Design review of an antibody Fv against the bacterial UPF0102 protein AB198_00040

Target, UPF0102 protein AB198_00040: MYNKNFSKEPTEKQKIGQIGEDRACEYLEKNGYGVIERNYLKKWGEIDIVAKKASKIHFIEVKSVSRNLEDVTHVTKDTYNPEDNMHPWKLERLGRAVQSYLLDRNVPDEVEWQFDLVTVYIDMNKRLSRVEIMEDLVL

Starting Fv: VH: EVQLQQSGPELVKPGASVKISCKASGYIFRFYNMNWVKQSHGKNLEWIGLIESSRGKTRYNQKFKGKATLTVDKSSRTAYMELLSLTSEDSAVYYCARSLLFPRYMDVWGAGTTVTVSS VL: DIQMTQTTSSLSASLGDRVTISCRASQDISNFLHWYQQKPDGTVNLLIFYASSLQSGVPSRFSGSGSGTDYSLTISNLEQEDIATYFCQQGYSFPWTFGGGTKLEIK

Computed backbone of the complex, before any changes:
Amino acid sequence: MYNKNFSKEPTEKQKIGQIGEDRACEYLEKNGYGVIERNYLKKWGEIDIVAKKASKIHFIEVKSVSRNLEDVTHVTKDTYNPEDNMHPWKLERLGRAVQSYLLDRNVPDEVEWQFDLVTVYIDMNKRLSRVEIMEDLVL
Amino acid sequence: EVQLQQSGPELVKPGASVKISCKASGYIFRFYNMNWVKQSHGKNLEWIGLIESSRGKTRYNQKFKGKATLTVDKSSRTAYMELLSLTSEDSAVYYCARSLLFPRYMDVWGAGTTVTVSS
Amino acid sequence: DIQMTQTTSSLSASLGDRVTISCRASQDISNFLHWYQQKPDGTVNLLIFYASSLQSGVPSRFSGSGSGTDYSLTISNLEQEDIATYFCQQGYSFPWTFGGGTKLEIK
């Protein structure tokens, strides 16, 4: 479904982030996740995507990386390691938001959850992307 | 009032294991992590690891992998740490301390459990 | 692992004094620096989190400052109950690490 809220002129960074989040949702649904909610936002933190798979809630951070075609179509070990870029203040804000979500949505105590990082590599010129997921992080 | 009640002192022989407990009260247990900290000779503090009270997931300081095992019992709101293959270097005071769901600091500490390993 | 250094291991001061305890990290820790007080009986209390935020219930005579690699805890108007050892801790990256502690005594 196209995002109807895309009515203002976004910066290049905002465009990359929106594409990345859209691609993450497509990947997740293709791989058996049910996306419950996007962009859960509080003053003190945010969750990019909330999804469900096998009765477990997945709190998903999306990281978008702009690269040329060679980087998007290949896995290279000598360039960028996106999982290393979860800055500690971002993790703390995520933790606060997850706690708020569990309370706000009355998530039962027995429901399991985990934190995942989805990295979306985007070549804006060639309109290509690649999605990778790092599951079950301990923050 | 938030409280972490730790089990009493332990006197153990080298080579044995010991399991110490930390019972939580006064807060919603599943919203926090439980950390364990070692203090040697009243001086150095070393973070051993944490366990998420909600999922049972653990994170260990590499130094303590194989030495310490962290568990929780959600029904009794109790965290446990088992120390294996004890030596005199394991003699210390061990603290439990809670932190937020995604931890950066430890806001409430237990009173500590003294473990003495003597030959 | 990030090393945390408290170069002063013990400090003597008089009641009413202002004291400053320093803590240095081996790399930039982006204000993920926390201060703990350990009383002589072993009781540990969080004083300051994120470099300068005062924990609820902690007297306002405690304050924290610093950024990057260099951080300080200041105790103004020193009181008898402030006899303790003070530890800094970084929460920037695992494993969490502590400074060696600064023992404060009242002369």

Numbering runs sequentially along each chain rather than by an antibody scheme. Binder residues are labelled VH or VL, and unlabelled residues belong to the target. All structures and binding outcomes here were computed, and none was measured.

The site comprised a helical stretch from Pro88 to Leu103, a strand bearing Trp113, and nearby loops. In the starting model, VH Phe31 lay against Gln99, Leu102 and Leu103, while CDR-H3 covered Leu94, Gly95, Val98, Trp113 and Leu139. VH Arg30 formed a salt bridge with Asp109, as did VH Arg55 and VH Lys57 with Asp136. VL met the helical stretch at Pro88, Trp89 and Glu92. Each variant was built on the best design so far, the incumbent, and compared with it.

Variant 1. The sequence containing VH R30W and VH F102L was predicted to bind the target far more loosely. VH Arg30 had paired with Asp109 and hydrogen-bonded to the Val107 backbone, and VH Phe102 had rested on Leu94, Gly95 and Leu139. Tryptophan cannot form that salt bridge, and leucine offers less surface than a phenyl ring. Either loss could have mattered, but the variant had no reliable pose in which to examine them. The starting design remained the incumbent.

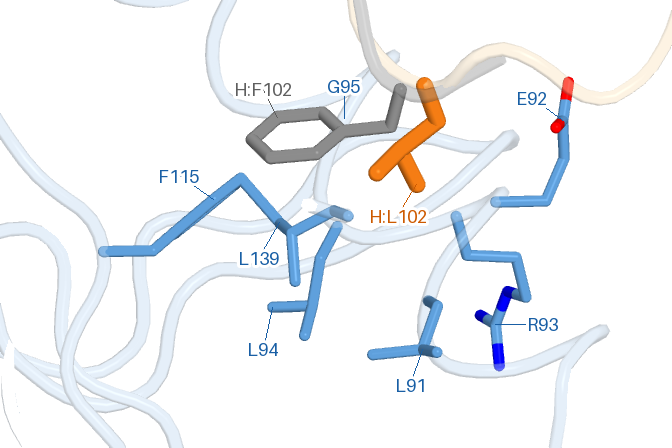
VH F102L near Leu94, Gly95 and Leu139, with the old side chain in gray, the new one in orange and target residues in blue. Here and below, any dashes link polar atoms that lie close in one sampled model; the text follows the consensus of the predictions, so the two can differ.

Variant 2. Given VH S54E, VL F32L and VL F94Y, the variant was expected to fall short of the incumbent in binding. VL Phe32 had packed against Pro88 and Trp89, natural partners for an aromatic ring, whereas VH Ser54 had only grazed Trp113 and VL Phe94 had only grazed Val138. The new complex could not be placed with confidence. Losing the ring or putting a charge beside Trp113 may have been responsible, and none of the replacements was kept.

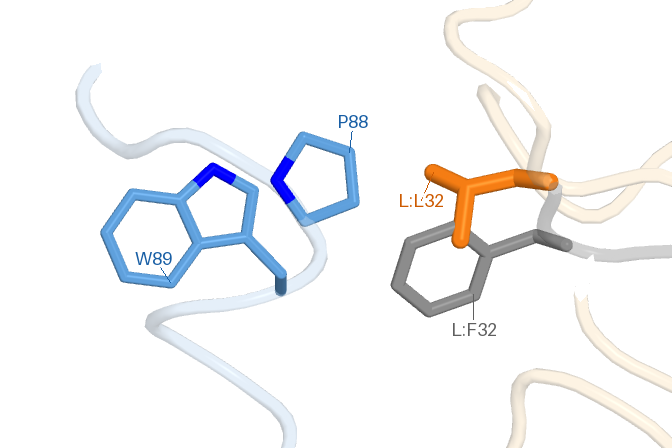
VL F32L beside Pro88 and Trp89.

Variant 3. Modelled together, VH R55F, VH L101F and VL W96R appeared to enhance binding. At VH 55, phenylalanine gave up arginine's salt bridge to Asp136 and hydrogen bond to the Trp113 backbone, and lay along Val111, Glu112 and Trp113. VH Phe101 kept leucine's contacts with Val98 and Trp113 and also reached Gly95, Gln99 and Phe115, suggesting that this largely nonpolar patch had room for a ring. VL Arg96 hydrogen-bonded to the Leu139 backbone, where tryptophan had made no steady contact. The pose shifted, with VH Tyr105 gaining a hydrogen bond to Glu92 and VH Arg30 losing its bond to Val107. The credit could not be divided, and all three replacements passed into the new incumbent.

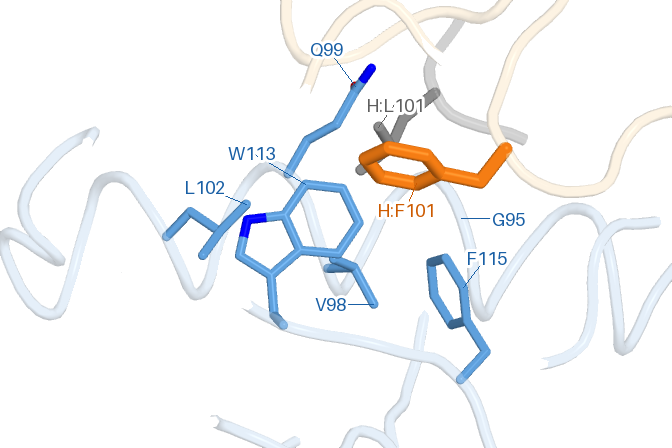
VH L101F among Gly95, Val98, Gln99, Trp113 and Phe115.

Variant 4. The VL F94S variant was predicted to bind about as tightly as the incumbent. VL Phe94 had by now come to rest on Val138, and the smaller serine found no lasting partner. Elsewhere, VL Tyr50 lost its hydrogen bond to Glu92 and VH Leu100 gained contact with the target's Arg96. The ring at VL 94 seemed dispensable, but removing it brought no advantage, so the incumbent stood.

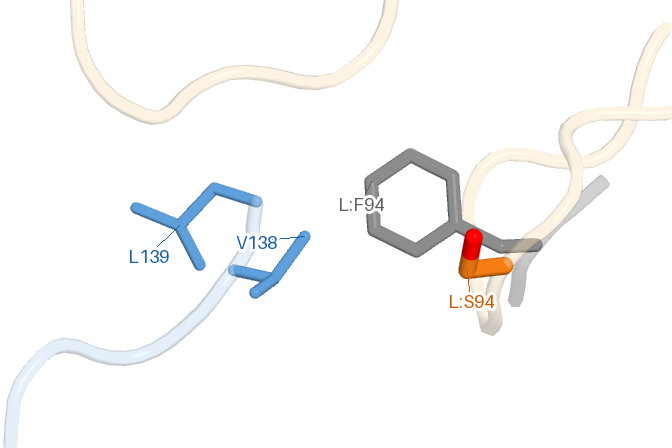
VL F94S near Val138 and Leu139.

Variant 5. VH F31I likely made a much poorer binder than the incumbent. The phenyl ring had spread across Gln99, Leu102 and Leu103 on the helix, and without it no dependable pose emerged. Isoleucine is also hydrophobic, but it is shorter and branches close to the backbone, so the loss probably reflected shape and reach. VH Phe31 was retained.

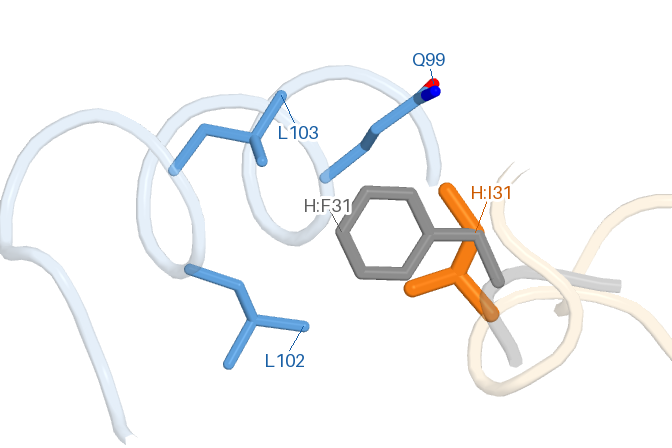
VH F31I opposite Gln99, Leu102 and Leu103.

Variant 6. The sequence containing VH R30E was predicted to bind far more loosely. The replacement put a negative charge where arginine had formed a salt bridge with Asp109, presumably turning attraction into repulsion, although the resulting pose was too uncertain to show this. Together with variant 1, which also removed this arginine, it suggested that Asp109 needed a positive partner. VH Arg30 stayed.

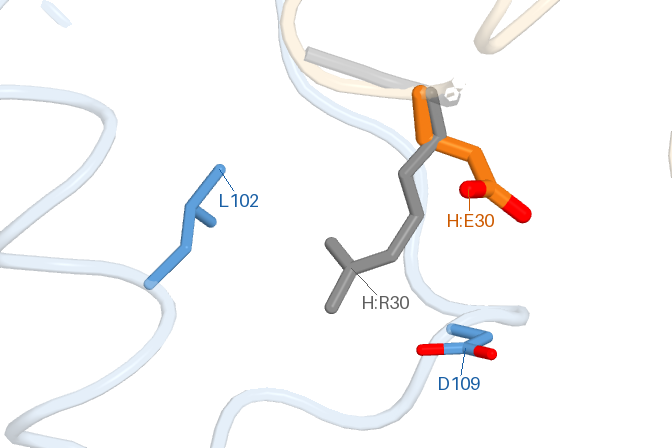
VH R30E near Leu102 and Asp109, with the variant laid onto the earlier design's pose.

Variant 7. Given VH L100R and VL F94S, the variant was expected to bind less well than the incumbent. VH Leu100 had packed against Gly95 and Gln99, and arginine traded this for a hydrogen bond to Gln99. VL Ser94 again lacked a steady contact. VH Tyr105 lost its bond to Glu92, and VL Phe49 and VL Ser53 came away from Trp89. Since VL F94S alone had been neutral on the same incumbent, the arginine was the likelier cause, perhaps because a charged group fitted poorly against this part of the helix. Neither replacement was adopted.

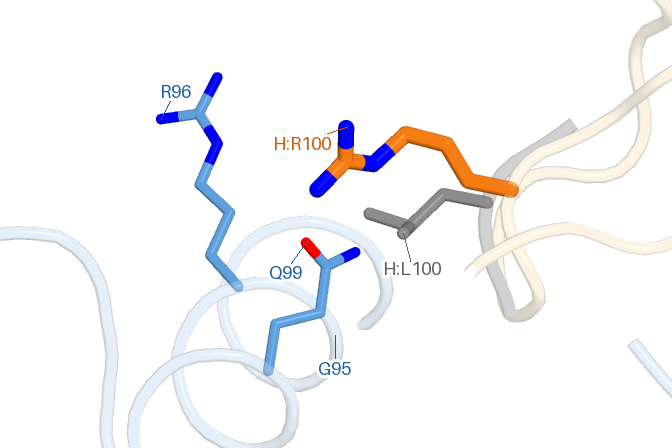
VH L100R beside the target's Gly95, Arg96 and Gln99.

Variant 8. The replacement modelled here, VH F101D, appeared to impair binding severely. The ring had occupied the patch formed by Gly95, Val98, Gln99, Trp113 and Phe115, and the aspartate variant yielded no trustworthy pose. A short carboxylate would leave much of that surface uncovered and would have to shed water with no positive partner in return. The incumbent was unchanged.

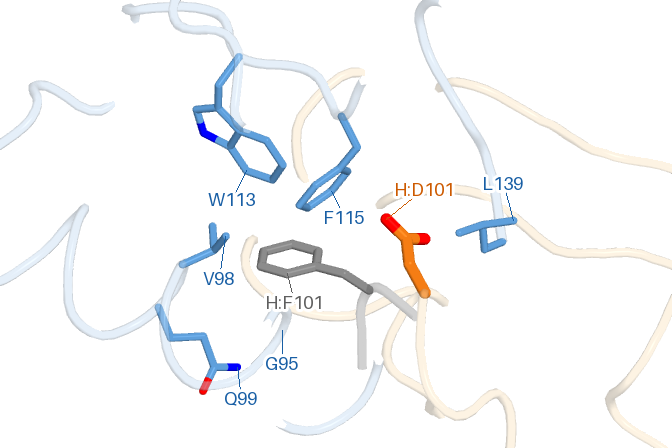
VH F101D near Val98, Trp113 and Phe115, with the variant superimposed on the earlier design's pose.

Variant 9. The VH R104H variant was predicted to bind about as tightly as the incumbent. Arginine had packed against Leu139, and histidine kept that contact while adding a hydrogen bond to the Leu139 backbone. The position apparently did not require arginine's length or full charge, and the added bond brought no evident gain. VH Arg104 was kept.

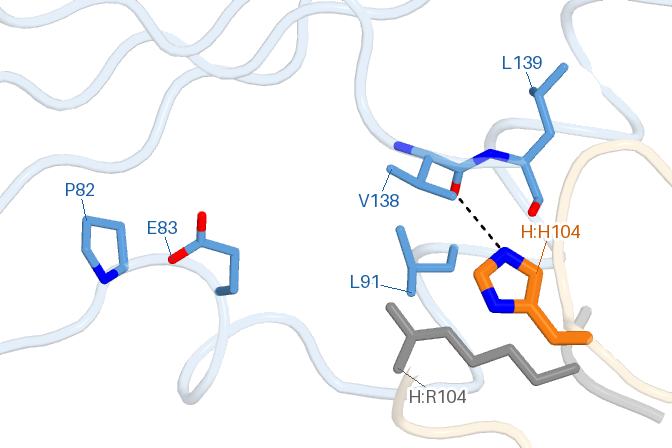
VH R104H near Glu83, Val138 and Leu139.

Variant 10. VH S54D likely made a far poorer binder. Serine had only brushed Trp113, so lost contacts did not explain a drop this large, and the new pose was unreliable. A carboxylate may be costly beside that nonpolar ring, or may disturb CDR-H2. Either reading would also fit variant 2, which carried glutamate here. The serine remained.

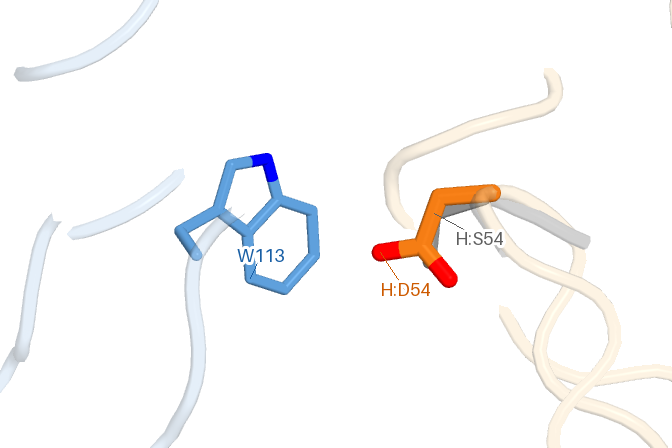
VH S54D beside Trp113, with the variant placed on the earlier design's pose.

Variant 11. The sequence containing VH F55R, VH F101L and VL F32W was predicted to bind far more loosely. It restored two starting residues, removing the rings that lay along Val111 to Trp113 and over Val98 and Phe115. It also enlarged VL Phe32, which then touched Pro88 and Leu91. No convincing pose was found. The result was consistent with the VH rings being useful, but crowding by the tryptophan could also have contributed. All three replacements were dropped.

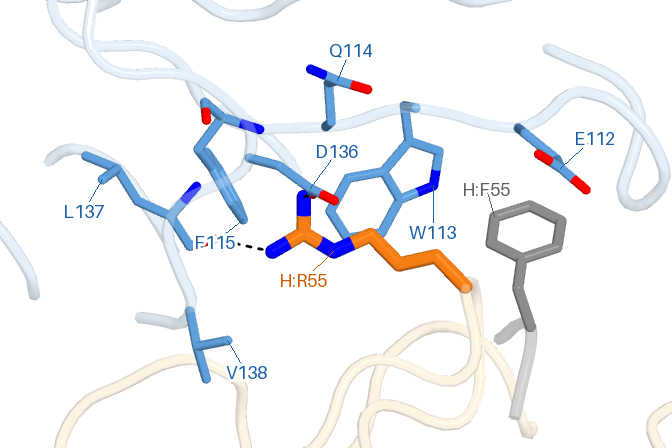
VH F55R near Glu112, Trp113, Gln114 and Asp136.

Variant 12. Given VH F101W and VL R96P, the variant was expected to equal the incumbent in binding. VH Trp101 held on to Val98, Gln99, Trp113 and Phe115, and reached Leu139 in place of Gly95. Proline lost the hydrogen bond from VL Arg96 to the Leu139 backbone. VL also lost contacts with Trp89 and Leu91, and a hydrogen bond to Glu92. The patch thus seemed to accept a larger aromatic, though a gain from one replacement could have masked a cost from the other. The incumbent stood.

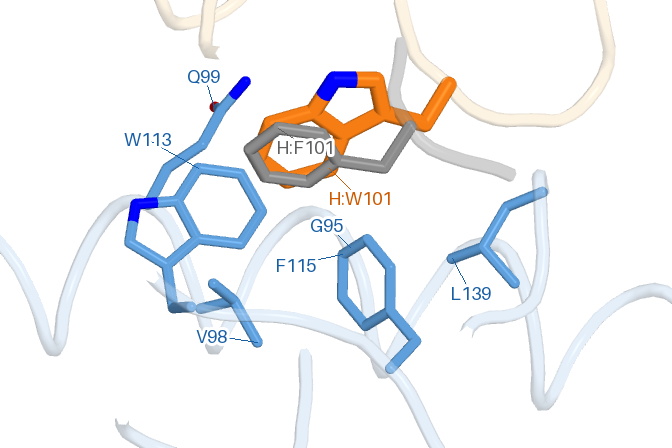
VH F101W among Val98, Gln99, Trp113, Phe115 and Leu139.

Variant 13. When VH P103K was modelled, it appeared to enhance binding greatly. Proline had simply rested against Glu92, whereas lysine kept that contact and added a salt bridge. The pose shifted, restoring the bond from VH Arg30 to the Val107 backbone and adding one from VH Lys74 to the Asp109 backbone. VH Phe101 reached Leu139, while VH Phe102 left Leu94, Phe115 and Leu139. The gain belonged to this single replacement and plausibly came from the charge pairing, although removing proline may also have let CDR-H3 settle differently. This variant became the incumbent.

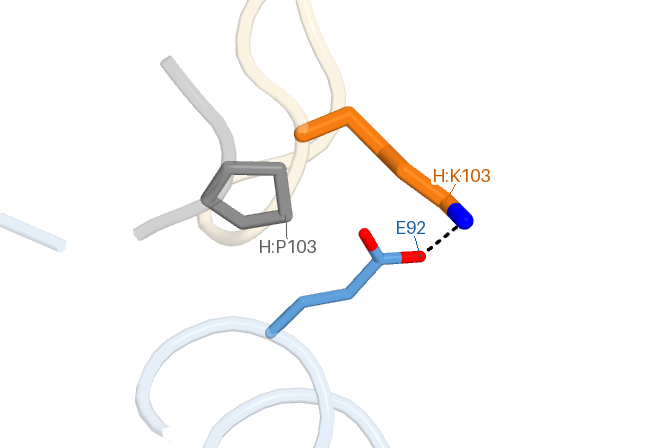
VH P103K beside Glu92.

Variant 14. The VH L100D variant was predicted to bind much less tightly than the incumbent. In the shifted pose, leucine had made only slight contact with Gln99. Aspartate hydrogen-bonded to that residue and VH Phe102 regained Leu139, so the contacts did not account for the loss. As in variant 7, a charged side chain had bonded to Gln99 without benefit, suggesting that the position favored a nonpolar residue, possibly to support the loop. VH Leu100 stayed.

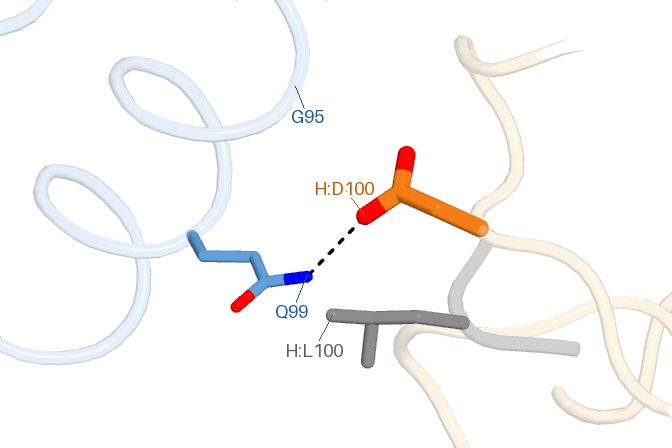
VH L100D near Gly95 and Gln99.

Variant 15. VH F31L with VL R96V likely made a poorer binder than the incumbent. VH Leu31 only skimmed Gln99 and Leu102 and missed Leu103, all of which the ring had covered. VL Arg96 had been making only marginal contact with Leu139, and valine made no steady contact. VH Phe102 and VL Phe94 gained Leu139, but VH Arg104 left Pro88 and VL Ser30 lost a hydrogen bond to His87. Thinner packing on the helix was a plausible cause, though it was not isolated. Neither replacement was carried forward.

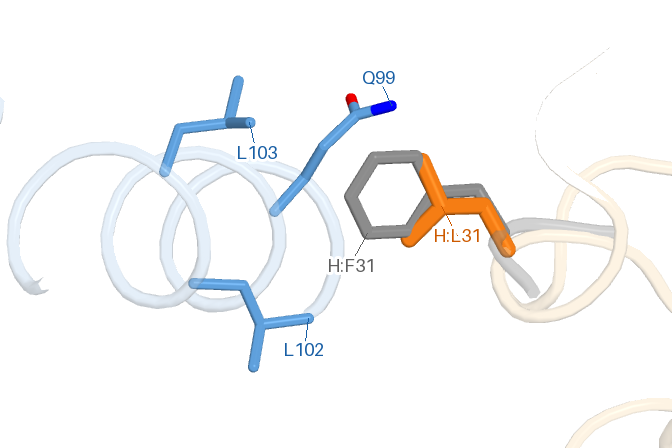
VH F31L opposite Gln99, Leu102 and Leu103.

Variant 16. The sequence containing VL F94S and VL P95T was predicted to bind more tightly. VL Ser94 gave up the ring's contact with Val138, but this time it hydrogen-bonded to Asn81 and Asp84, also engaged Asp84 through a backbone hydrogen bond, and packed against Glu83. Neither proline nor threonine at VL 95 touched the target steadily. VH Arg59 gained a bond to the Asp136 backbone, while VH Arg30 and VH Lys74 lost their backbone bonds and VH Lys103 came close to the like charge of the target's Arg96. Serine had found no such partners in variants 4 and 7, so removing the neighboring proline may have let CDR-L3 reach them, although the pose had also changed with VH P103K. Both replacements entered the new incumbent.

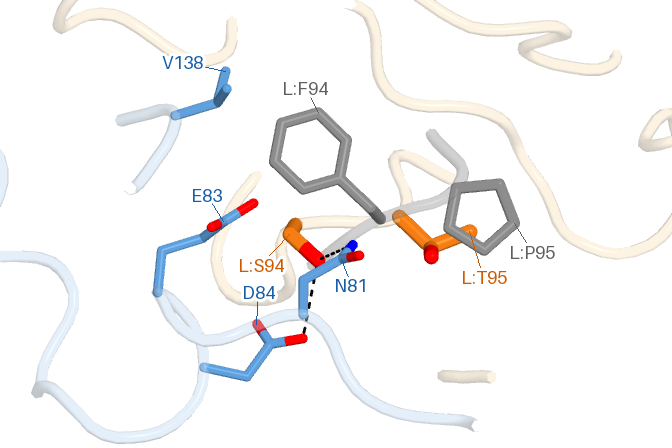
VL F94S and VL P95T near Asn81, Glu83, Asp84 and Val138.

Variant 17. Given VH F31L, VL F32Y and VL Q55A, the variant was expected to match the incumbent in binding. VH Leu31 again only grazed Gln99 and Leu102. VL Tyr32 stayed on Pro88 and added hydrogen bonds to Glu92 and the Trp89 backbone, while VL 55 made no steady contact as either residue. VH Arg30 recovered its bond to Val107, and VH Lys103 lost its packing on Glu92. The tyrosine may have offset weaker packing at VH 31, but the effects could not be separated. The incumbent was retained.

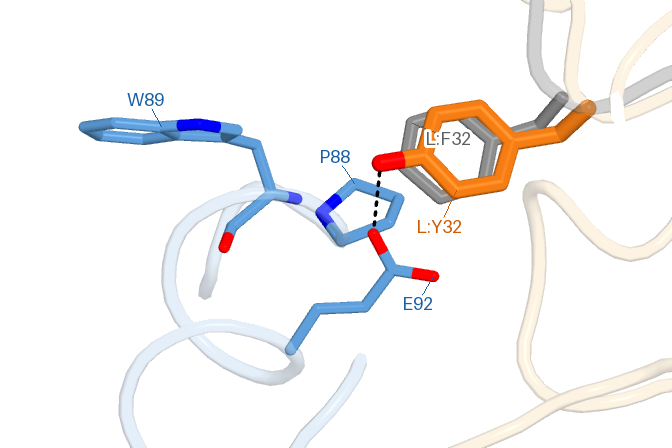
VL F32Y beside Pro88, Trp89 and Glu92.

The best design overall was variant 16, carrying VH R55F, L101F and P103K with VL F94S, P95T and W96R. It was predicted to bind far better than the starting Fv, with a confidently modelled interface.

Final Fv: VH: EVQLQQSGPELVKPGASVKISCKASGYIFRFYNMNWVKQSHGKNLEWIGLIESSFGKTRYNQKFKGKATLTVDKSSRTAYMELLSLTSEDSAVYYCARSLFFKRYMDVWGAGTTVTVSS VL: DIQMTQTTSSLSASLGDRVTISCRASQDISNFLHWYQQKPDGTVNLLIFYASSLQSGVPSRFSGSGSGTDYSLTISNLEQEDIATYFCQQGYSSTRTFGGGTKLEIK

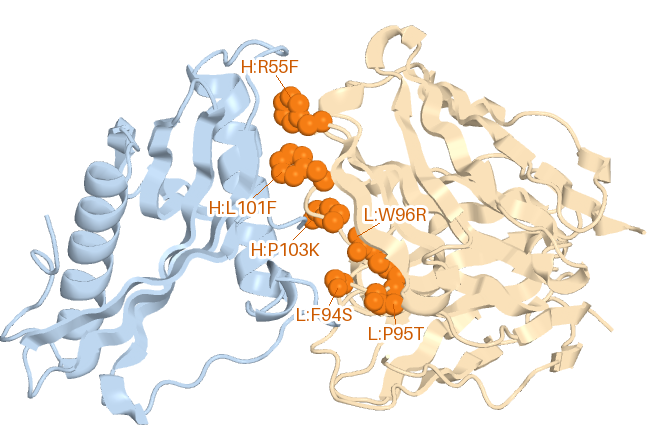
The whole final complex, with the target in pale blue, the binder in pale orange and the side chains that differ from the start as orange spheres.

The predictions favored aromatic side chains on the target's nonpolar surfaces. VH 101 suited phenylalanine, or possibly tryptophan, over Val98 and Phe115. VH 31 suited phenylalanine against Gln99, Leu102 and Leu103, with leucine keeping pace only alongside other replacements. The rings at VH 55 by Trp113, VH 102 on the helix and VL 32 by Pro88 and Trp89 also carried the interface, although none was tested alone.

Around that core, the models favored positive partners for the target's acidic residues, most clearly VH Lys103 for Glu92 and VH Arg30 for Asp109. VH Lys57 and VH Arg59 also paired with Asp136 and Glu83 in the final model, but were never varied. Serine at VL 94 was favored for the Asn81 to Asp84 stretch when combined with threonine at VL 95 in the VH Lys103 background. The predictions argued against acidic residues at VH 30, 54 and 101, either charge at VH 100, and isoleucine at VH 31. An added hydrogen bond did not by itself signal better predicted binding.